Minibinder replacements against the ribosomal subunit interface protein

The target is the ribosomal subunit interface protein from Microbulbifer.

Target sequence: MIELEINAENYDLTDDLKKHIEEKFGGLDEYLNTLERARIAVSWEGGENEQSRVSTQVWGPGHQFDASDIDWQAITAIDKAHHKLLKQIRREHSREISERNRR

Starting binder: SGELRRAKREIDEIREDFKPWAEREKKRLLDEVREAEAEHGPDSDEAKAARENKRRQARGFEKFALFLHSISYRLKKAIEAQ

The two are predicted to dock like this:
């Protein structure tokens, strides 16, 4: 089970959005069992575009993965960042399996 | 089960229609800001009001999109409980 920290800057983090983040990121150790902690930050960026930025980190002994994305909808930015993060995690898991098989 | 799946489909169609409308409205609001800045100056009360209106409405669009997502999510959970 991943220890999850969720932060917001200039954004009203609702319970529904927190639940969504918990569902997306709380079980990442199922993909790589050494992962222990995750940090998710949601912020609203003003200026011309008025959009959400989501930054994600997940880590454990020997591993750290980072992904971020933007969208005017925070839900979409979260889902995109999560997809990027999973891609990195799966690639590393496949690499480790391949290294074991070369022994 | 059929009724719930149809209701979710209808909500998701509304979400898909709202998205391009909100994106067009955000662009229109940015154009209004640029027009106010060109006509009255970037530090004018008119430009400041236009920028605040854009910010307020864009945040409202995101809140509404999240509301629709929450309805879709609740329908998904109701379908799964059957």

All structures and outcomes here are computed predictions, and none has been verified by measurement.

Step 1. With E23Y, the predicted hold of the binder on the target loosens sharply. Binder E23, on helix 1, hydrogen-bonds to target W72 and rests against it. Tyrosine keeps no stable contact, so its ring apparently cannot stand in for the carboxylate. The starting design stays.

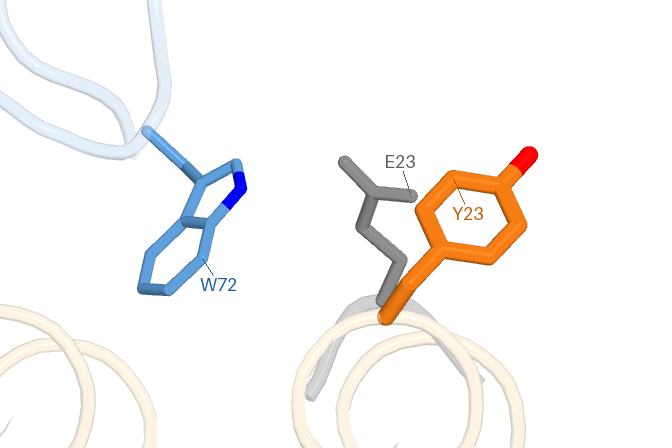
E23Y beside target W72, with the old side chain gray, the new one orange and target residues blue. Here and below, any dashes link polar atoms that lie close in one sampled model; the discussion ignores those that don't recur across predictions.

Step 2. Variant K19Q+L66R gives predicted affinity parity. Binder position 19, on helix 1, only grazes target W72 and Q73 with either side chain. On helix 2, L66 lies against target T14, L17 and I75, whereas arginine hydrogen-bonds to target Y11 and the D12 backbone. New polar bonds may offset the lost packing. Neither replacement is kept.

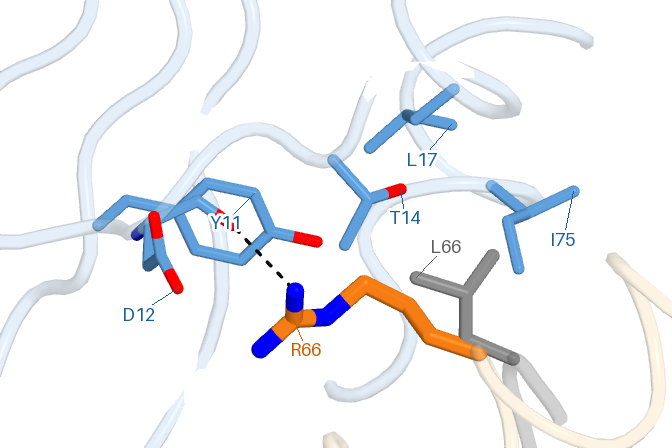
L66R among target Y11, D12, T14, L17 and I75.

Step 3. For R59A, the computed verdict is a severely impaired binder. R59, on helix 2, hydrogen-bonds to target N10 and leans on target W44. With alanine, the binder cannot be placed reliably, which suggests that a long side chain here helps anchor it. R59 stays.

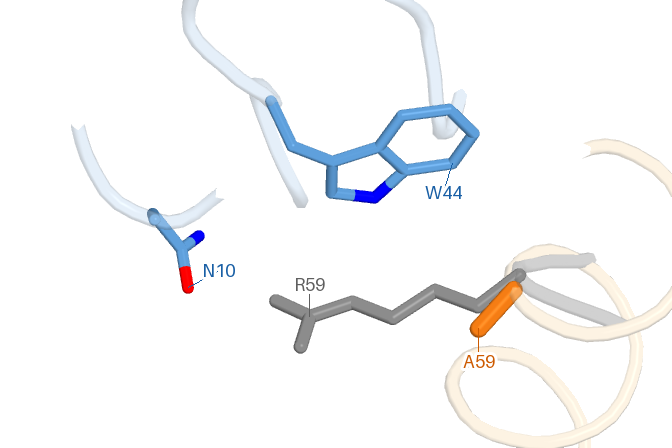
R59A overlaid on the earlier pose, with target N10 and W44.

Step 4. The A58K replacement greatly reduces predicted affinity. The methyl group of A58, on helix 2, sits against target E50. Lysine could in principle pair with that glutamate, but no dependable binding arrangement emerges, perhaps for lack of room. A58 stays.

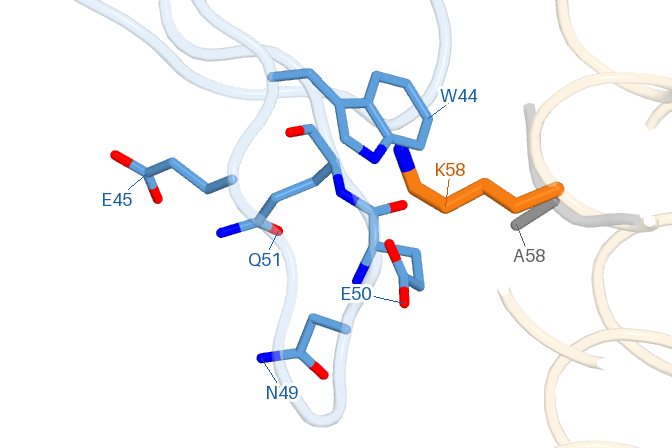
A58K overlaid on the earlier pose, near target W44, N49 and E50.

Step 5. Modelled binding after L66D moves upward relative to the best design so far. Aspartate trades leucine's packing against target T14, L17 and I75 for a hydrogen bond to T14. Elsewhere, binder K26 settles against target W72, and binder Y73 and R74 against target D16. A short hydrogen-bond acceptor may suit this target loop and let the helices seat better. L66D is carried forward.

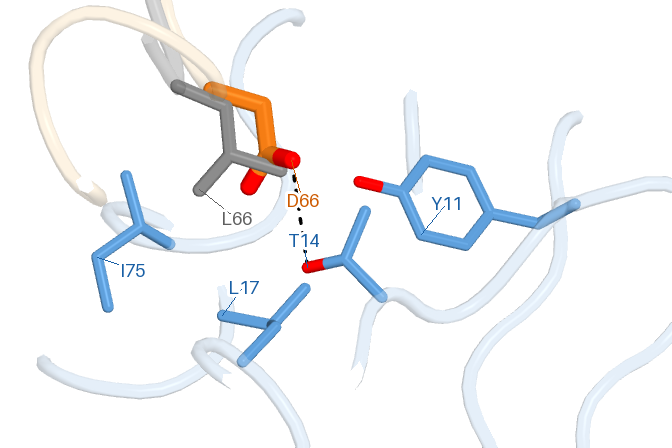
L66D with target Y11, T14, L17 and I75.

Step 6. Variant F18A+A58H behaves in the model as a badly compromised binder. Removing the F18 ring from helix 1 ends its contact with target W72, while H58 still touches target E50. Binder E23 also loses its packing against target W72, and binder K26 its bonds to the target backbone. New contacts from binder D66 and H69 do not compensate. Lost aromatic packing, crowding at 58 or both could be responsible. The pair is dropped.

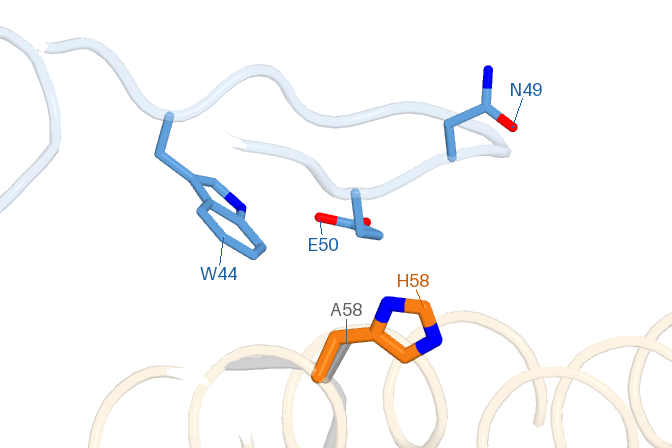
A58H near target W44, N49 and E50.

Step 7. With R74I+K77L, the binder's computed grip weakens greatly. These helix 2 residues form salt bridges, R74 to target D16 and K77 to target E23. With both made hydrophobic, the model finds no convincing complex. This acidic face of the target helix probably needs positive partners, though the two losses cannot be weighed separately. Both original residues stay.

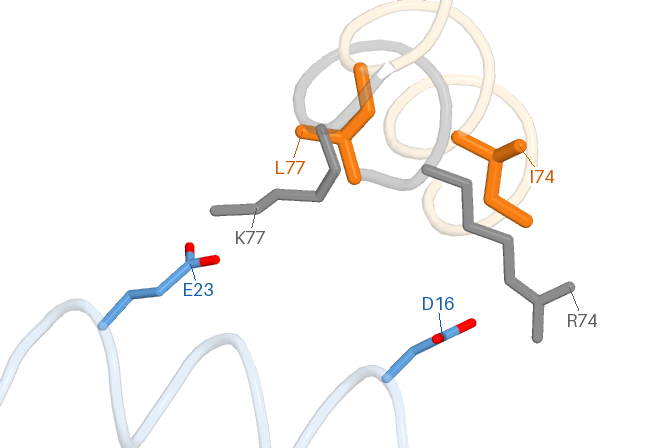
R74I+K77L with target D16 and E23.

Step 8. Variant K26L+H69F gives a predicted affinity gain. On helix 1, leucine keeps lysine's contact with target W72 but gives up hydrogen bonds to the target backbone at N49 and E50. Binder L30 and K54 also let go of that loop. On helix 2, phenylalanine keeps histidine's contacts with target H20 and I75 and adds L17, while binder Y73 now reaches target H20. Better hydrophobic packing plausibly outweighs the polar losses, but neither replacement can be credited alone. Both join L66D.

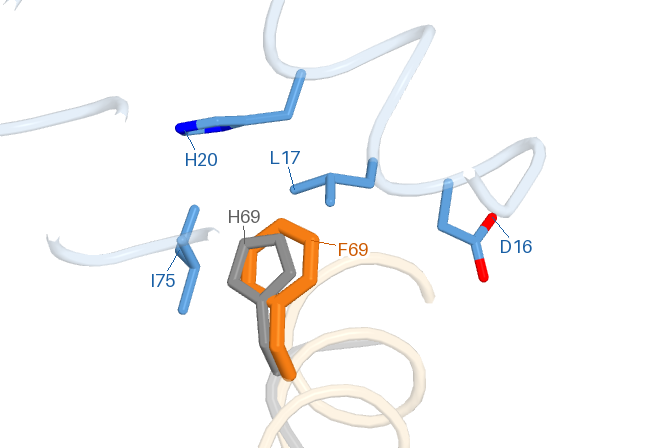
H69F among target D16, L17, H20 and I75.

Step 9. For F69L, the predicted verdict is a greatly impaired binder. F69 spans target L17, H20 and I75, and with leucine the binder's placement becomes uncertain. Hydrophobicity alone seems insufficient here, where the flat rings of histidine and phenylalanine both support a complex. F69 stays.

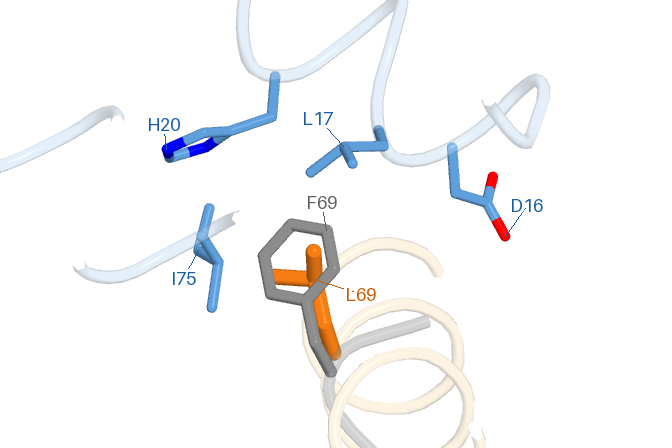
F69L with target D16, L17, H20 and I75.

Step 10. The K19A replacement is about neutral for predicted affinity. Like lysine, alanine only brushes target W72 and Q73, consistent with a peripheral position. Binder L30 and K54 regain their contacts with the target loop around E48, without evident benefit. The replacement is not kept.

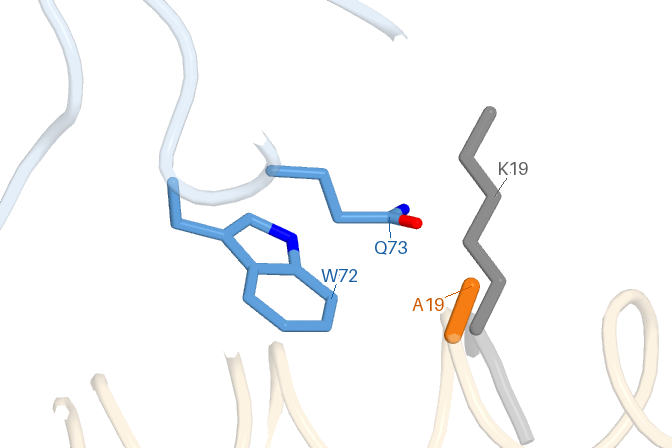
K19A near target W72 and Q73.

Step 11. Per the model, binding after A22M moves downward. Both side chains touch target W72 from helix 1, but with methionine, binder E23 loses its hydrogen bond to W72 and binder E62 its bond to the target A74 backbone. The longer side chain may push its neighbors out of position. A22 stays.

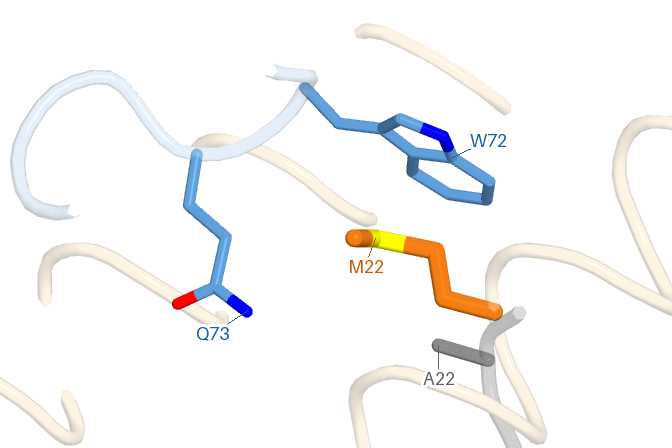
A22M beside target W72 and Q73.

Step 12. Variant A7G is predicted to behave much like the best design so far. This helix 1 position has no lasting target contact before or after, and any cost of glycine to helix stability does not show in the outcome. A7 stays.

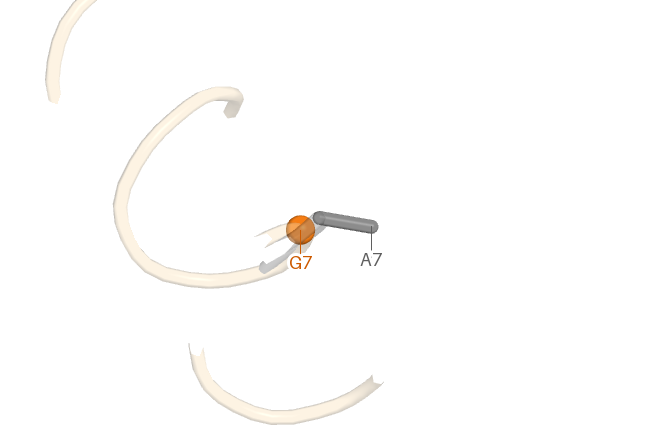
A7G, with no target residue near enough to draw.

Step 13. With R59K, the modelled hold on the target is essentially unchanged. Lysine preserves the packing against target W44 and hydrogen-bonds to target N10. Unlike alanine, it has a long stem and a positive tip, which is probably what the site needs. With no clear gain, R59 stays.

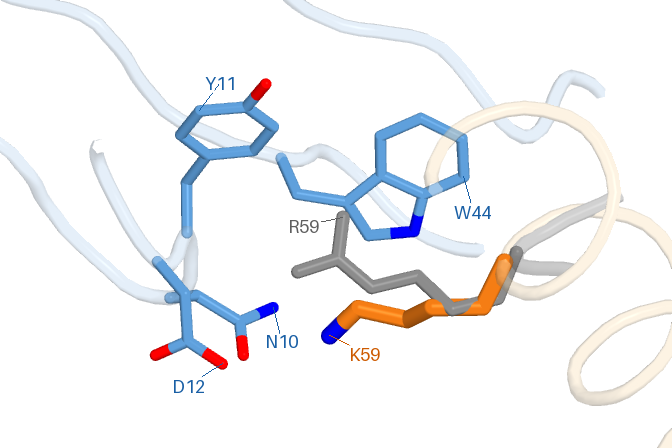
R59K with target N10, Y11, D12 and W44.

Step 14. Variant E62A yields a gain in computed affinity. E62, on helix 2, lies against target Y11 and W44 and hydrogen-bonds to Y11 and the A74 backbone. Alanine retains only the W44 contact. Binder L30 and K54 recover their loop contacts, but they also did so in step 10 without a gain, so the contacts do not explain the result. One possibility is that burying the carboxylate costs more than its bonds repay. E62A is carried forward.

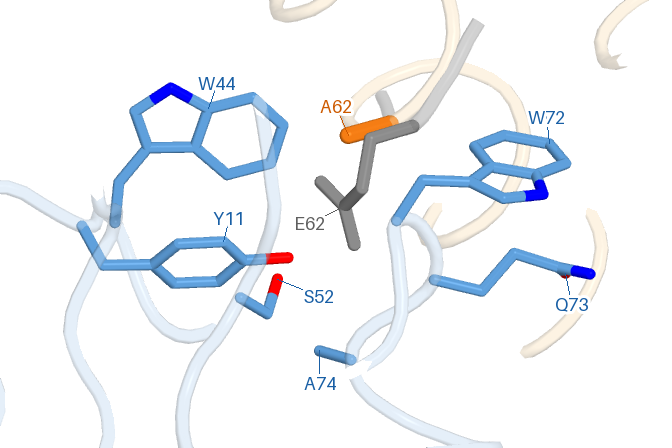
E62A among target Y11, W44, W72 and A74.

Step 15. For A22V+R59K, the modelled verdict is a roughly equivalent binder. V22 still meets target W72, and K59 keeps the contact with target W44 but lacks arginine's hydrogen bonds to target N10. Compact valine seems easier to fit at 22 than methionine was, although the surrounding sequence differs. Neither replacement is kept.

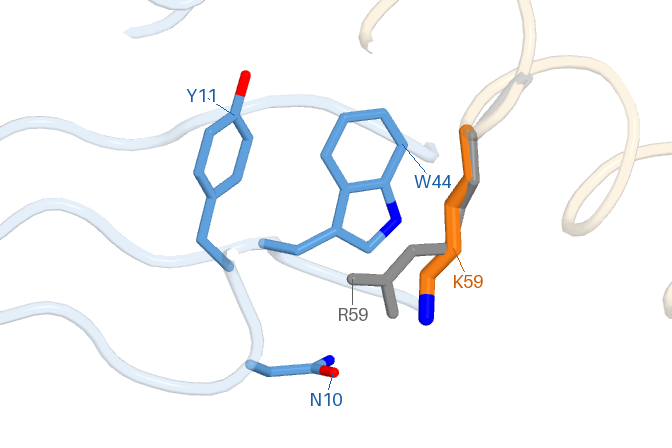
R59K beside target N10, Y11 and W44.

Step 16. The E23K+D66N replacements reduce predicted affinity. Lysine at binder position 23 loses the hydrogen bond to target W72 and hardly reaches it. N66 keeps the hydrogen bond that D66 now makes to target Y11, but loses contact with target L17. The loss at W72 echoes step 1, though removing either carboxylate could be the cause. The pair is dropped.

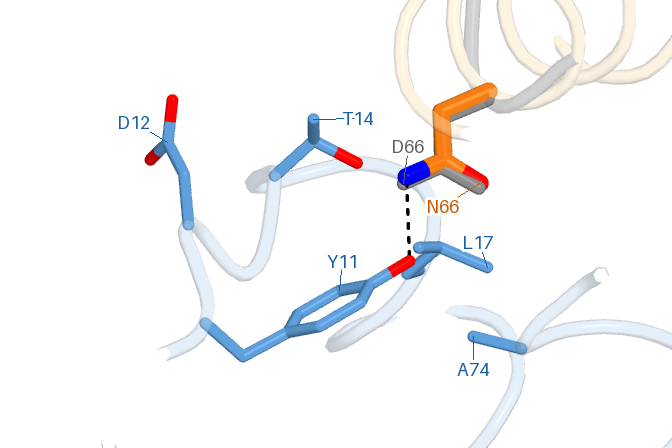
D66N with target Y11, T14 and L17.

The best design overall is K26L+E62A+L66D+H69F. It is predicted to bind far better than the start, with a confidently modelled interface.

Final binder: SGELRRAKREIDEIREDFKPWAERELKRLLDEVREAEAEHGPDSDEAKAARENKRRQARGFAKFADFLFSISYRLKKAIEAQ

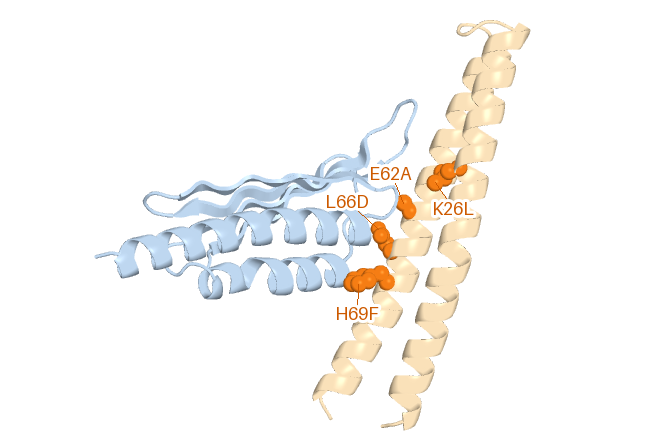
The final complex, with the target pale blue, the binder pale orange and side chains that differ from the start as orange spheres.

The predictions favor a binder that surrounds target W72 with F18, A22, L26, F61 and A65, and hydrogen-bonds to it through binder E23. Target W44 is best met by a small alanine at binder position 62 and a long, positive side chain at 59, either arginine or lysine. Aspartate is the favored residue at binder position 66, beside the target loop bearing Y11 and T14. Along the target helix, the predictions favor a ring at binder position 69 against target L17, H20 and nearby I75, with binder Y73 alongside. They also favor positive partners for that helix's acids: binder R74 for target D16, and binder K76 and K77 for target E23. Binder R34 pairs with target E48, while the L30 and K54 contacts with that loop come and go without tracking the outcome. Binder positions 7 and 19 tolerate the changes tried.

On the binder, the predictions disfavor methionine at 22, tyrosine at 23, alanine at 59 and leucine at 69. Bulky side chains at 58 also appear best avoided, as does making 74 and 77 hydrophobic together.